Designing a nanobody against a RelE/StbE family toxin

The surface this nanobody covers is a mostly helical face of a bacterial RelE/StbE family addiction module toxin. Exposed tyrosine, tryptophan and leucine side chains form its middle, with polar and charged residues on either side.

Target sequence: MDSFDVIISPKALSQLNDYIDYLQYTLLNDQAAYNVWQDALETREQLSKVAGSLKFCAHPQLKKNGYRAIHFMRHRYLMLYRVEGTTAYVDAVYHQLQDYENTFADELKH

Starting nanobody: QVQLQESGGGLVQAGGSLRLSCAASGTIDGDYIYGWYRQAPGKQREWVAGIITEVRIFYADFVKGRFTISRDNAKNTVFLQMNSLKPEDTAVYYCNRWDADMSPDHAPWGKGTQVTVSS

Predicted complex (target, then binder):
């Protein structure tokens, strides 16, 4: 039985679509883009089961605000999310190699 | 549970067209991925095209420019318009709905619809 509702923010969805656009239209690789989209949905489903058990982000501002990361199952992307009650709010999507904790923490200041 | 049934296959001469249909018994709205696949005798099943909620569409390289995937939510149907058909397009065509709870390798497959392109 799933234990969390998962809500993907417009920002997180826009970031995912930008990554998909890059794969599909810059790298011209529909298969890779299709696979990443499948992984995003699988990762969302896994998050509904494990959202309360994953570690907080290391960055102090992200930890203070309750942010955690879940990595995609087969690709080097991740979702930054927070839990309120029985709902997980996915507020951003990043590539794993980006400086995503500092980047997101700076966005939270504004 | 959504049930999917393929139809629209047939015999056609090279250069011809066919439109395949994938009828769903339930609503096809939502975050599901619908795809078309094909399998020729003695070959592995291969991905042809995918569609997500009407705005995100993907094609295998060998069908780009010739095939168009679409969906009609009012008719609970996903389509594959196949133009400029070649003998190498001869295969049984399957549609499938990918569910996040299941690996694509474990998705249940229907009977498919036969497409035969004569030279």
């Amino acid at each position: 039985m799933d234990s969390f509702d998962v809500i993907i923010s417009p920002k997180a969805l826009s970031q995912l679509n930008d990554y998909i656009d890059y794969l599909q239209y810059t790298l011209l690789n529909d298969q890779a883009a299709y696979n990443v989209w499948q992984d995003a949905l699988e990762t969302r489903e896994q998050l509904s089961k494990v959202a309360g058990s994953l570690k907080f982000c290391a960055h102090p501002q992200l930890k203070k605000n309750g942010y955690r990361a879940i990595h995609f199952m087969r690709h080097r992307y991740l979702m930054l999310y927070r839990v309120e009650g029985t709902t997980a709010y996915v507020d951003a999507v990043y590539h794993q190699l980006q400086d995503y904790e500092n980047t997101f923490a700076d966005e939270l200041k504004h | 549970q959504v049930q999917l049934q393929e139809s629209g296959g047939g015999l056609v001469q090279a250069g011809g067209s066919l439109r395949l249909s994938c009828a769903a018994s339930g609503t096809i709205d939502g975050d599901y991925i619908y795809g078309w696949y094909r399998q020729a005798p003695g070959k592995q099943r291969e991905w042809v095209a995918g569609i997500i909620t009407e705005v995100r569409i993907f094609y295998a390289d060998f069908v780009k420019g010739r095939f168009t995937i679409s969906r009609d939510n009012a008719k609970n149907t996903v389509f594959l318009q196949m133009n400029s058909l070649k003998p190498e397009d001869t295969a049984v065509y399957y549609c499938n709905r990918w569910d996040a709870d299941m690996s694509p390798d474990h998705a249940p497959w229907g009977k498919g619809t036969q497409v035969t392109v004569s030279s």

Every structure and binding outcome here is predicted by computation, not measured. Numbering runs sequentially along each chain, without an antibody scheme. Residues belong to the nanobody unless introduced as the target's.

At the start, CDR1 Ile33 covers the hydrophobic middle, CDR2 Phe58 lies beside it, and Arg56 forms a salt bridge with target Asp21. Each variant is built on and compared with the incumbent, the best design so far. Its mutations carry forward only if it becomes the incumbent.

1. Asp31 to Ile and Trp98 to Tyr leave computed binding about level. In CDR3, the smaller ring keeps target Glu42 and trades target Gln38 for Leu41, apparently an even exchange. Position 31 has no steady contact either way, and the starting design stays.

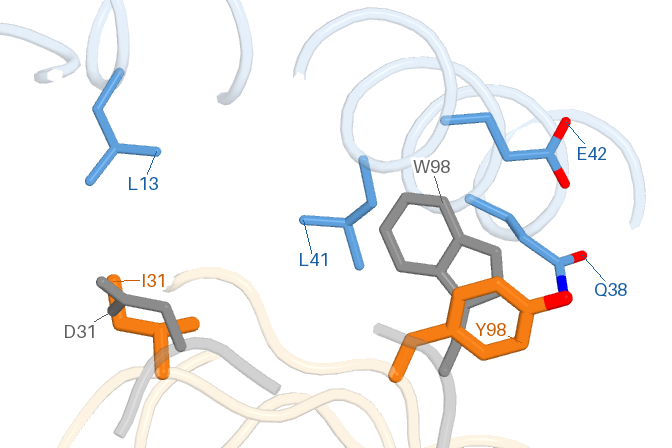
Trp98 to Tyr and Asp31 to Ile with target Gln38, Leu41 and Glu42; old side chains are gray, new ones orange and target residues blue. The close-ups each come from a single predicted structure, whose polar contacts are dashed; only those that persist from model to model count as bonds in the text.

2. With Asp29 to Phe, Asp31 to Ile and Ala100 to Leu, computed binding goes down. Leu100 reaches target Trp37 and Leu41, where alanine offered little, but Arg56 loses its hydrogen bond to target Asn17. The new CDR1 hydrophobes find no steady partner, which may offset the added packing.

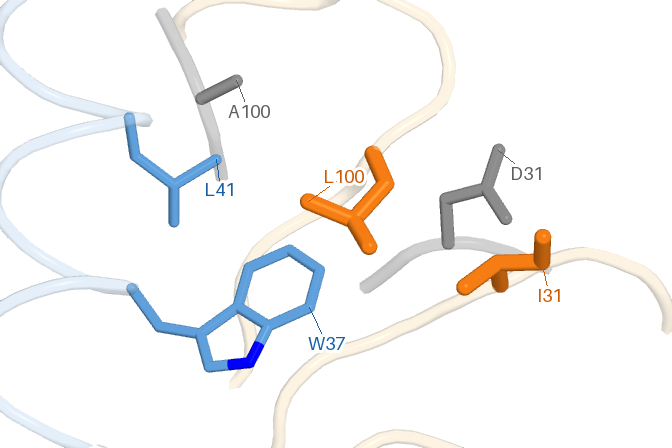
Ala100 to Leu and Asp31 to Ile, with target Trp37 and Leu41.

3. Ile33 to Phe, Phe58 to Lys and Pro104 to Thr send computed binding sharply down. No reliable pose emerges. Phe58 had rested against target Ile20, Ala33 and Tyr34, among others, so a charge there is a plausible cause, as is crowding at position 33.

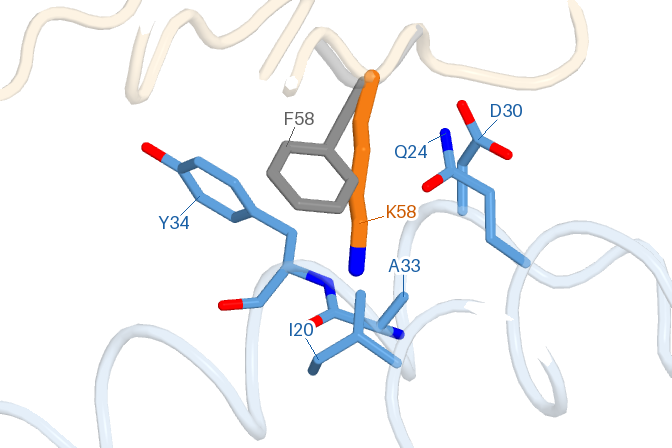
Phe58 to Lys, overlaid on the earlier pose, with target Ile20, Ala33 and Tyr34.

4. Ile52 to Tyr, Phe58 to Met and Ala100 to Arg take computed binding down. The nanobody shifts, position 52 leaves target Trp37, and Met58 retains only target Asp30 from the ring's former neighbors. Arg100 merely grazes the surface. The original CDR2 shapes probably fit better.

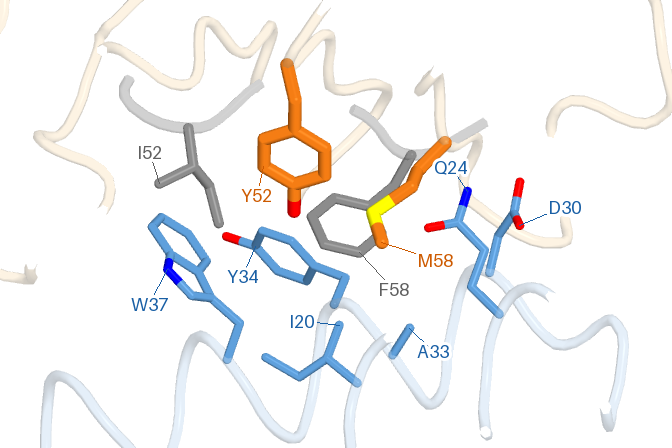
Phe58 to Met and Ile52 to Tyr, with target Asp30, Tyr34 and Trp37.

5. After Ile33 to Leu, Ala100 to Leu and His106 to Gly, computed binding goes up, giving a new incumbent. Leu33 touches less than isoleucine did, but Leu100 meets target Trp37 and Leu41, and positions 99 and 100 gain backbone hydrogen bonds to target Arg44. Better CDR3 anchoring seems likely, although variant 2 shows that Leu100 does not guarantee a gain.

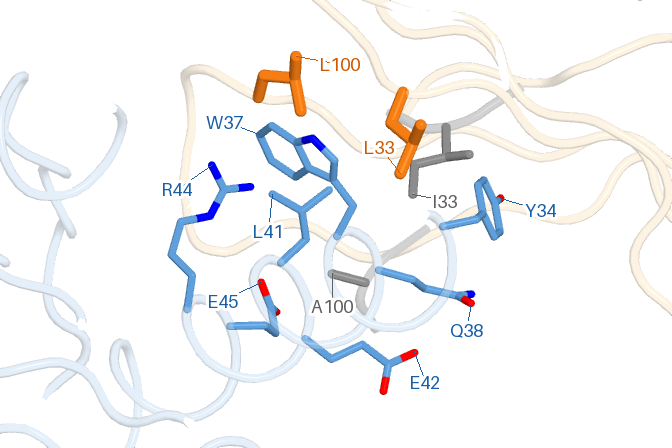
Ile33 to Leu and Ala100 to Leu, with target Trp37, Leu41 and Arg44.

6. Tyr34 to Asp, Ile57 to Thr and Asp105 to Ser move computed binding up, and all are kept. Asp105 had skimmed target Glu45, a like charge. Neutral serine hydrogen bonds to target Arg44 and makes a backbone bond with target Glu45, plausibly replacing repulsion with attraction. Contacts at positions 34 and 57 are unchanged, while Leu33 gains target Trp37 and Gln38.

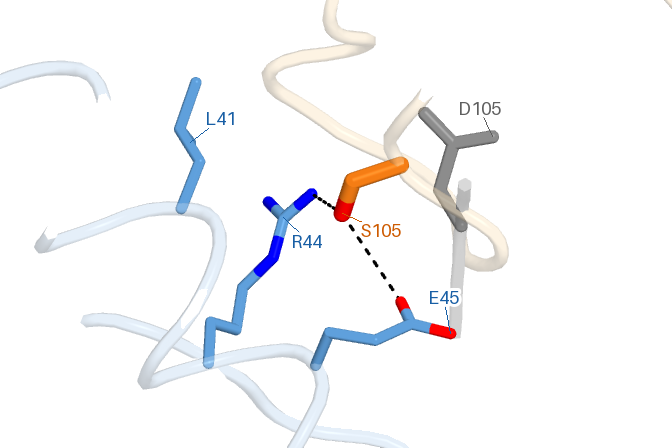
Asp105 to Ser, with target Leu41, Arg44 and Glu45.

7. With Leu33 to Ile, Tyr59 to Phe and Leu100 to Val, computed binding goes far down. Both aliphatic replacements lose target Leu41, and positions 99, 100 and 105 lose their bonds to target Arg44. Valine may be too short to seat the loop. Phe59 preserves the backbone bond to target Asp30.

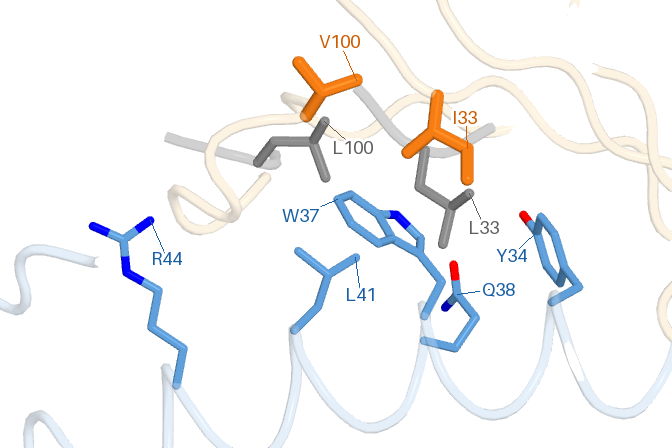
Leu33 to Ile and Leu100 to Val, with target Trp37, Leu41 and Arg44.

8. Asp34 to Phe, Asp99 to Ser and Ser103 to Arg bring computed binding down. The bulkier Phe34 and Arg103 only brush the target, while positions 99 and 105 stop bonding to target Arg44, which suggests a looser CDR3.

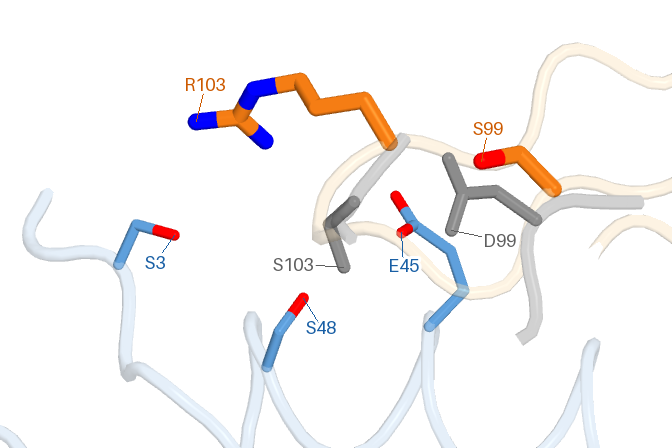
Ser103 to Arg and Asp99 to Ser, with target Ser3, Glu45 and Ser48.

9. Leu33 to Arg and Ser103 to Leu drive computed binding steeply down. Arg33 still lies against target Tyr34, Trp37 and Leu41, but its charge probably suits that greasy patch poorly. Leu103 adds no packing, and Asp99 and Ser105 release target Arg44.

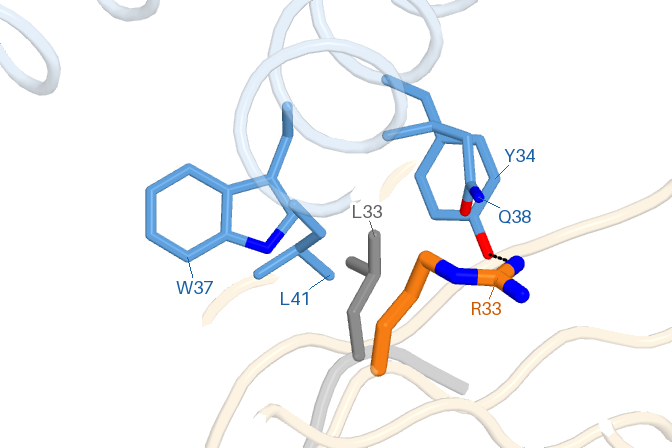
Leu33 to Arg, with target Tyr34, Trp37, Gln38 and Leu41.

10. For Leu100 to Tyr with Ser103 to Thr, computed binding goes down. Tyrosine keeps target Leu41 but loses target Trp37 and the backbone bond to target Arg44, and Thr103 has no lasting contact. Together with variant 7, this suggests that shape matters at position 100.

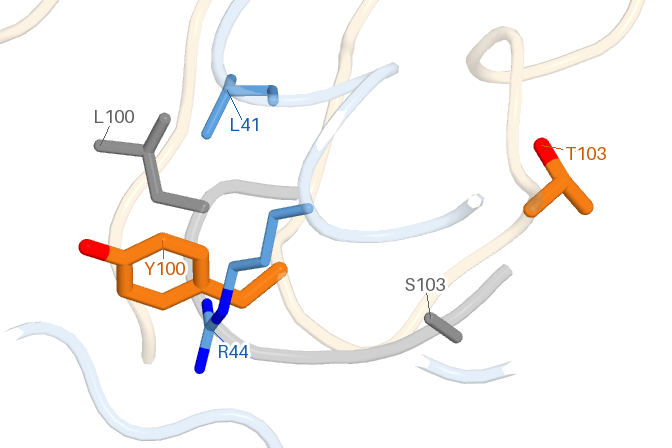
Leu100 to Tyr and Ser103 to Thr, with target Leu41 and Arg44.

11. Asp34 to Asn, Gly50 to Leu and Ser105 to Arg push computed binding far down. The pose changes, position 105 loses its hydrogen bonds, and Leu33 loses most of its packing. Arginine may be repelled by target Arg44, or leucine may crowd the space that glycine left in CDR2.

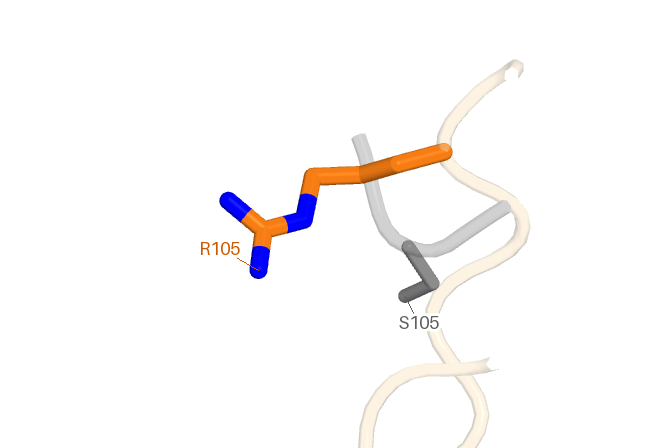
Ser105 to Arg, with the old nanobody overlaid on the new pose and no target residue near enough to draw.

12. With Trp98 to Tyr and Ser103 to Phe, computed binding goes up, and this becomes the incumbent. Where serine hardly reached, Phe103 lies against target Val6, Arg44, Glu45 and Ser48. Tyr98 keeps tryptophan's packing and adds a hydrogen bond to target Glu42. Since variant 1 gained nothing with Tyr98, the new ring at 103 may matter more, but neither mutation is tested alone.

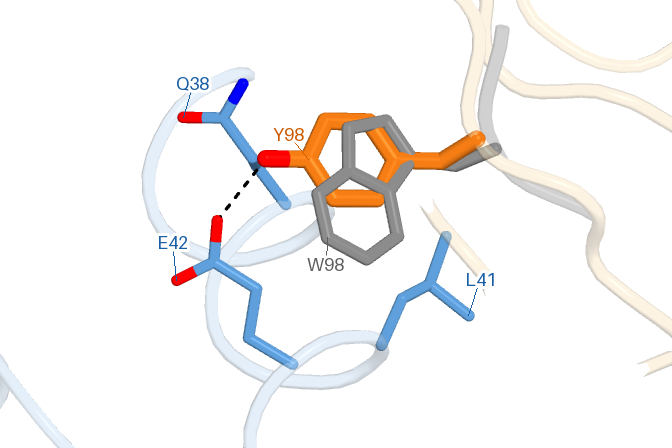
Trp98 to Tyr, with target Gln38, Leu41 and Glu42.

13. Phe58 to Asn, Phe103 to Gln and Ser105 to Glu send computed binding sharply down. The complex cannot be placed with confidence. Removing rings from both ends of the interface could explain this, as could putting an acid back beside target Glu45.

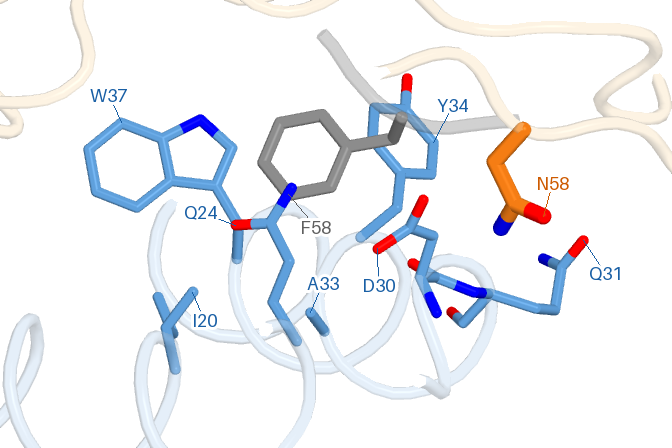
Phe58 to Asn, with target Gln24, Asp30, Ala33 and Tyr34.

14. After Ile52 to Thr, Asp101 to Gly and Phe103 to Thr, computed binding goes a long way down. Thr52 still meets target Trp37 and position 101 stays marginal, but Thr103 holds none of the ring's contacts. Tyr98 also loses target Glu42 and Ser105 its bond to target Arg44, so the ring may support the surrounding loop.

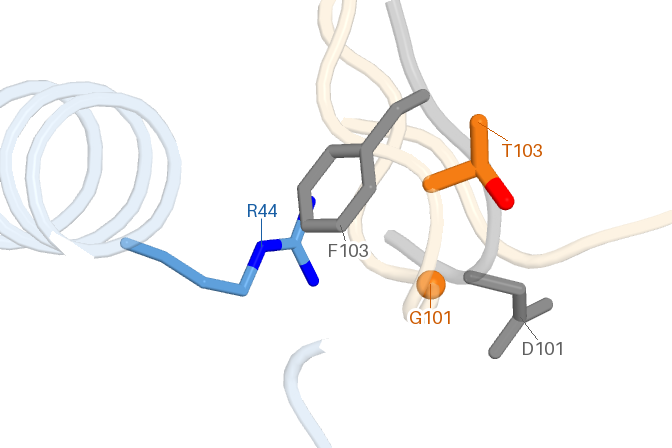
Phe103 to Thr and Asp101 to Gly, with target Arg44.

15. Arg56 to His, Pro104 to His and Gly106 to Gln move computed binding down. Shorter and mostly neutral, His56 hydrogen bonds to target Gln24 and Tyr25 but lacks the salt bridge to target Asp21. His104 gains a bond to target Glu45, apparently too little to compensate, as Phe103 and Ser105 also lose contacts.

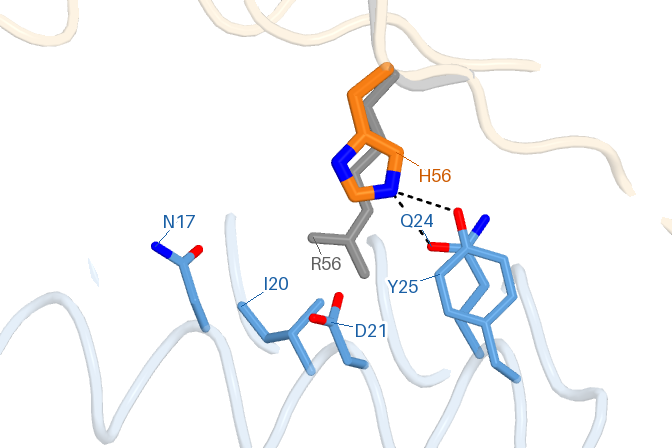
Arg56 to His, with target Asp21, Gln24 and Tyr25.

16. Gly50 to Val and Arg56 to Lys take computed binding far down. There is no trustworthy pose to inspect. Lysine keeps the charge but may miss arginine's geometry against target Asp21 and Gln24. Alternatively, as in variant 11, position 50 may lack room for a bulky side chain near target Tyr34.

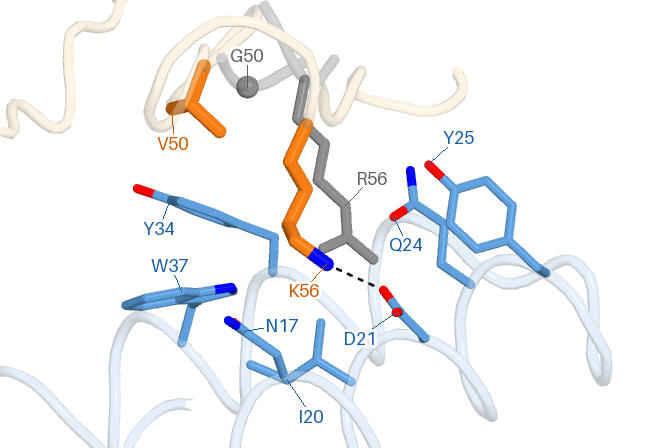
Arg56 to Lys and Gly50 to Val, with target Asp21, Gln24 and Tyr34.

17. With Phe58 to Leu, Phe103 to Tyr and Gly106 to Ser, computed binding goes down. Leu58 keeps the same partners, Ser106 stays peripheral, and the more polar Tyr103 loses only target Val6. These modest contact changes do not clearly explain the result.

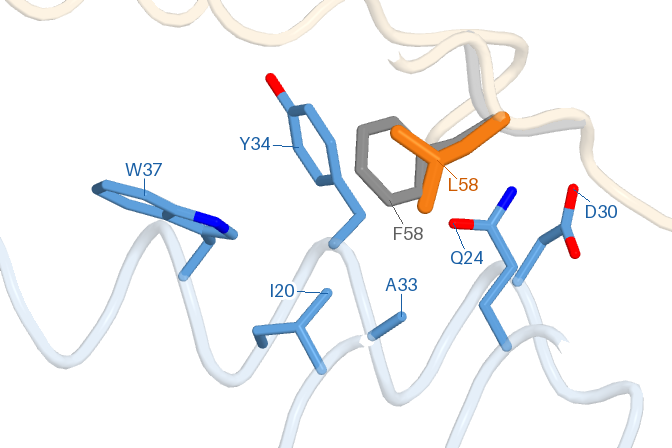
Phe58 to Leu, with target Gln24, Asp30, Ala33 and Tyr34.

18. Leu33 to Ile, Tyr98 to Asn and Met102 to Gln drive computed binding steeply down. Ile33 keeps leucine's partners and Met102 had little contact to lose, so suspicion falls on Asn98. It gives up the ring's packing and the bond to target Glu42, while positions 99 and 100 lose their backbone bonds to target Arg44.

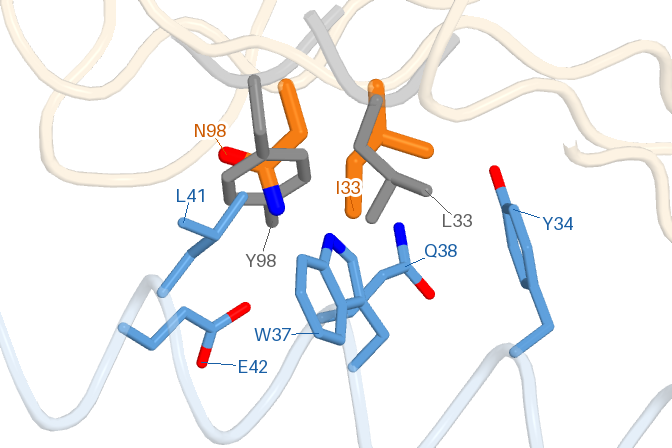
Leu33 to Ile and Tyr98 to Asn, with target Gln38, Leu41 and Glu42.

The best design is variant 12, with computed binding far above the start. It carries Ile33 to Leu, Tyr34 to Asp, Ile57 to Thr, Trp98 to Tyr, Ala100 to Leu, Ser103 to Phe, Asp105 to Ser and His106 to Gly.

Final nanobody: QVQLQESGGGLVQAGGSLRLSCAASGTIDGDYLDGWYRQAPGKQREWVAGIITEVRTFYADFVKGRFTISRDNAKNTVFLQMNSLKPEDTAVYYCNRYDLDMFPSGAPWGKGTQVTVSS

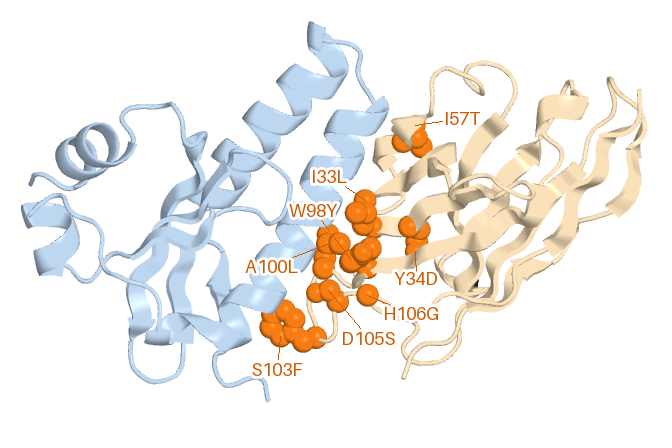
The final complex, with the target pale blue, the nanobody pale orange and the mutated side chains as orange spheres.

The predictions favor aliphatic side chains over the hydrophobic middle at target Tyr34, Trp37 and Leu41, supplied by Leu33, Ile52 and Leu100. On one flank they favor Phe58 against target Ala33 and Tyr34, and Arg56 paired with target Asp21, while the unmutated framework residues Trp47 and Lys64 meet target Asp30. On the other they favor rings at 98 and 103 and a small, neutral Ser105, in a CDR3 that hydrogen bonds to target Glu42, Arg44 and Glu45.

Because the mutations come in groups, each preference remains an inference. The predictions argue against charge at 33 or 105, bulk at 50, replacing Arg56 or Phe58, removing the CDR3 rings, and changes that pull that loop away from target Arg44.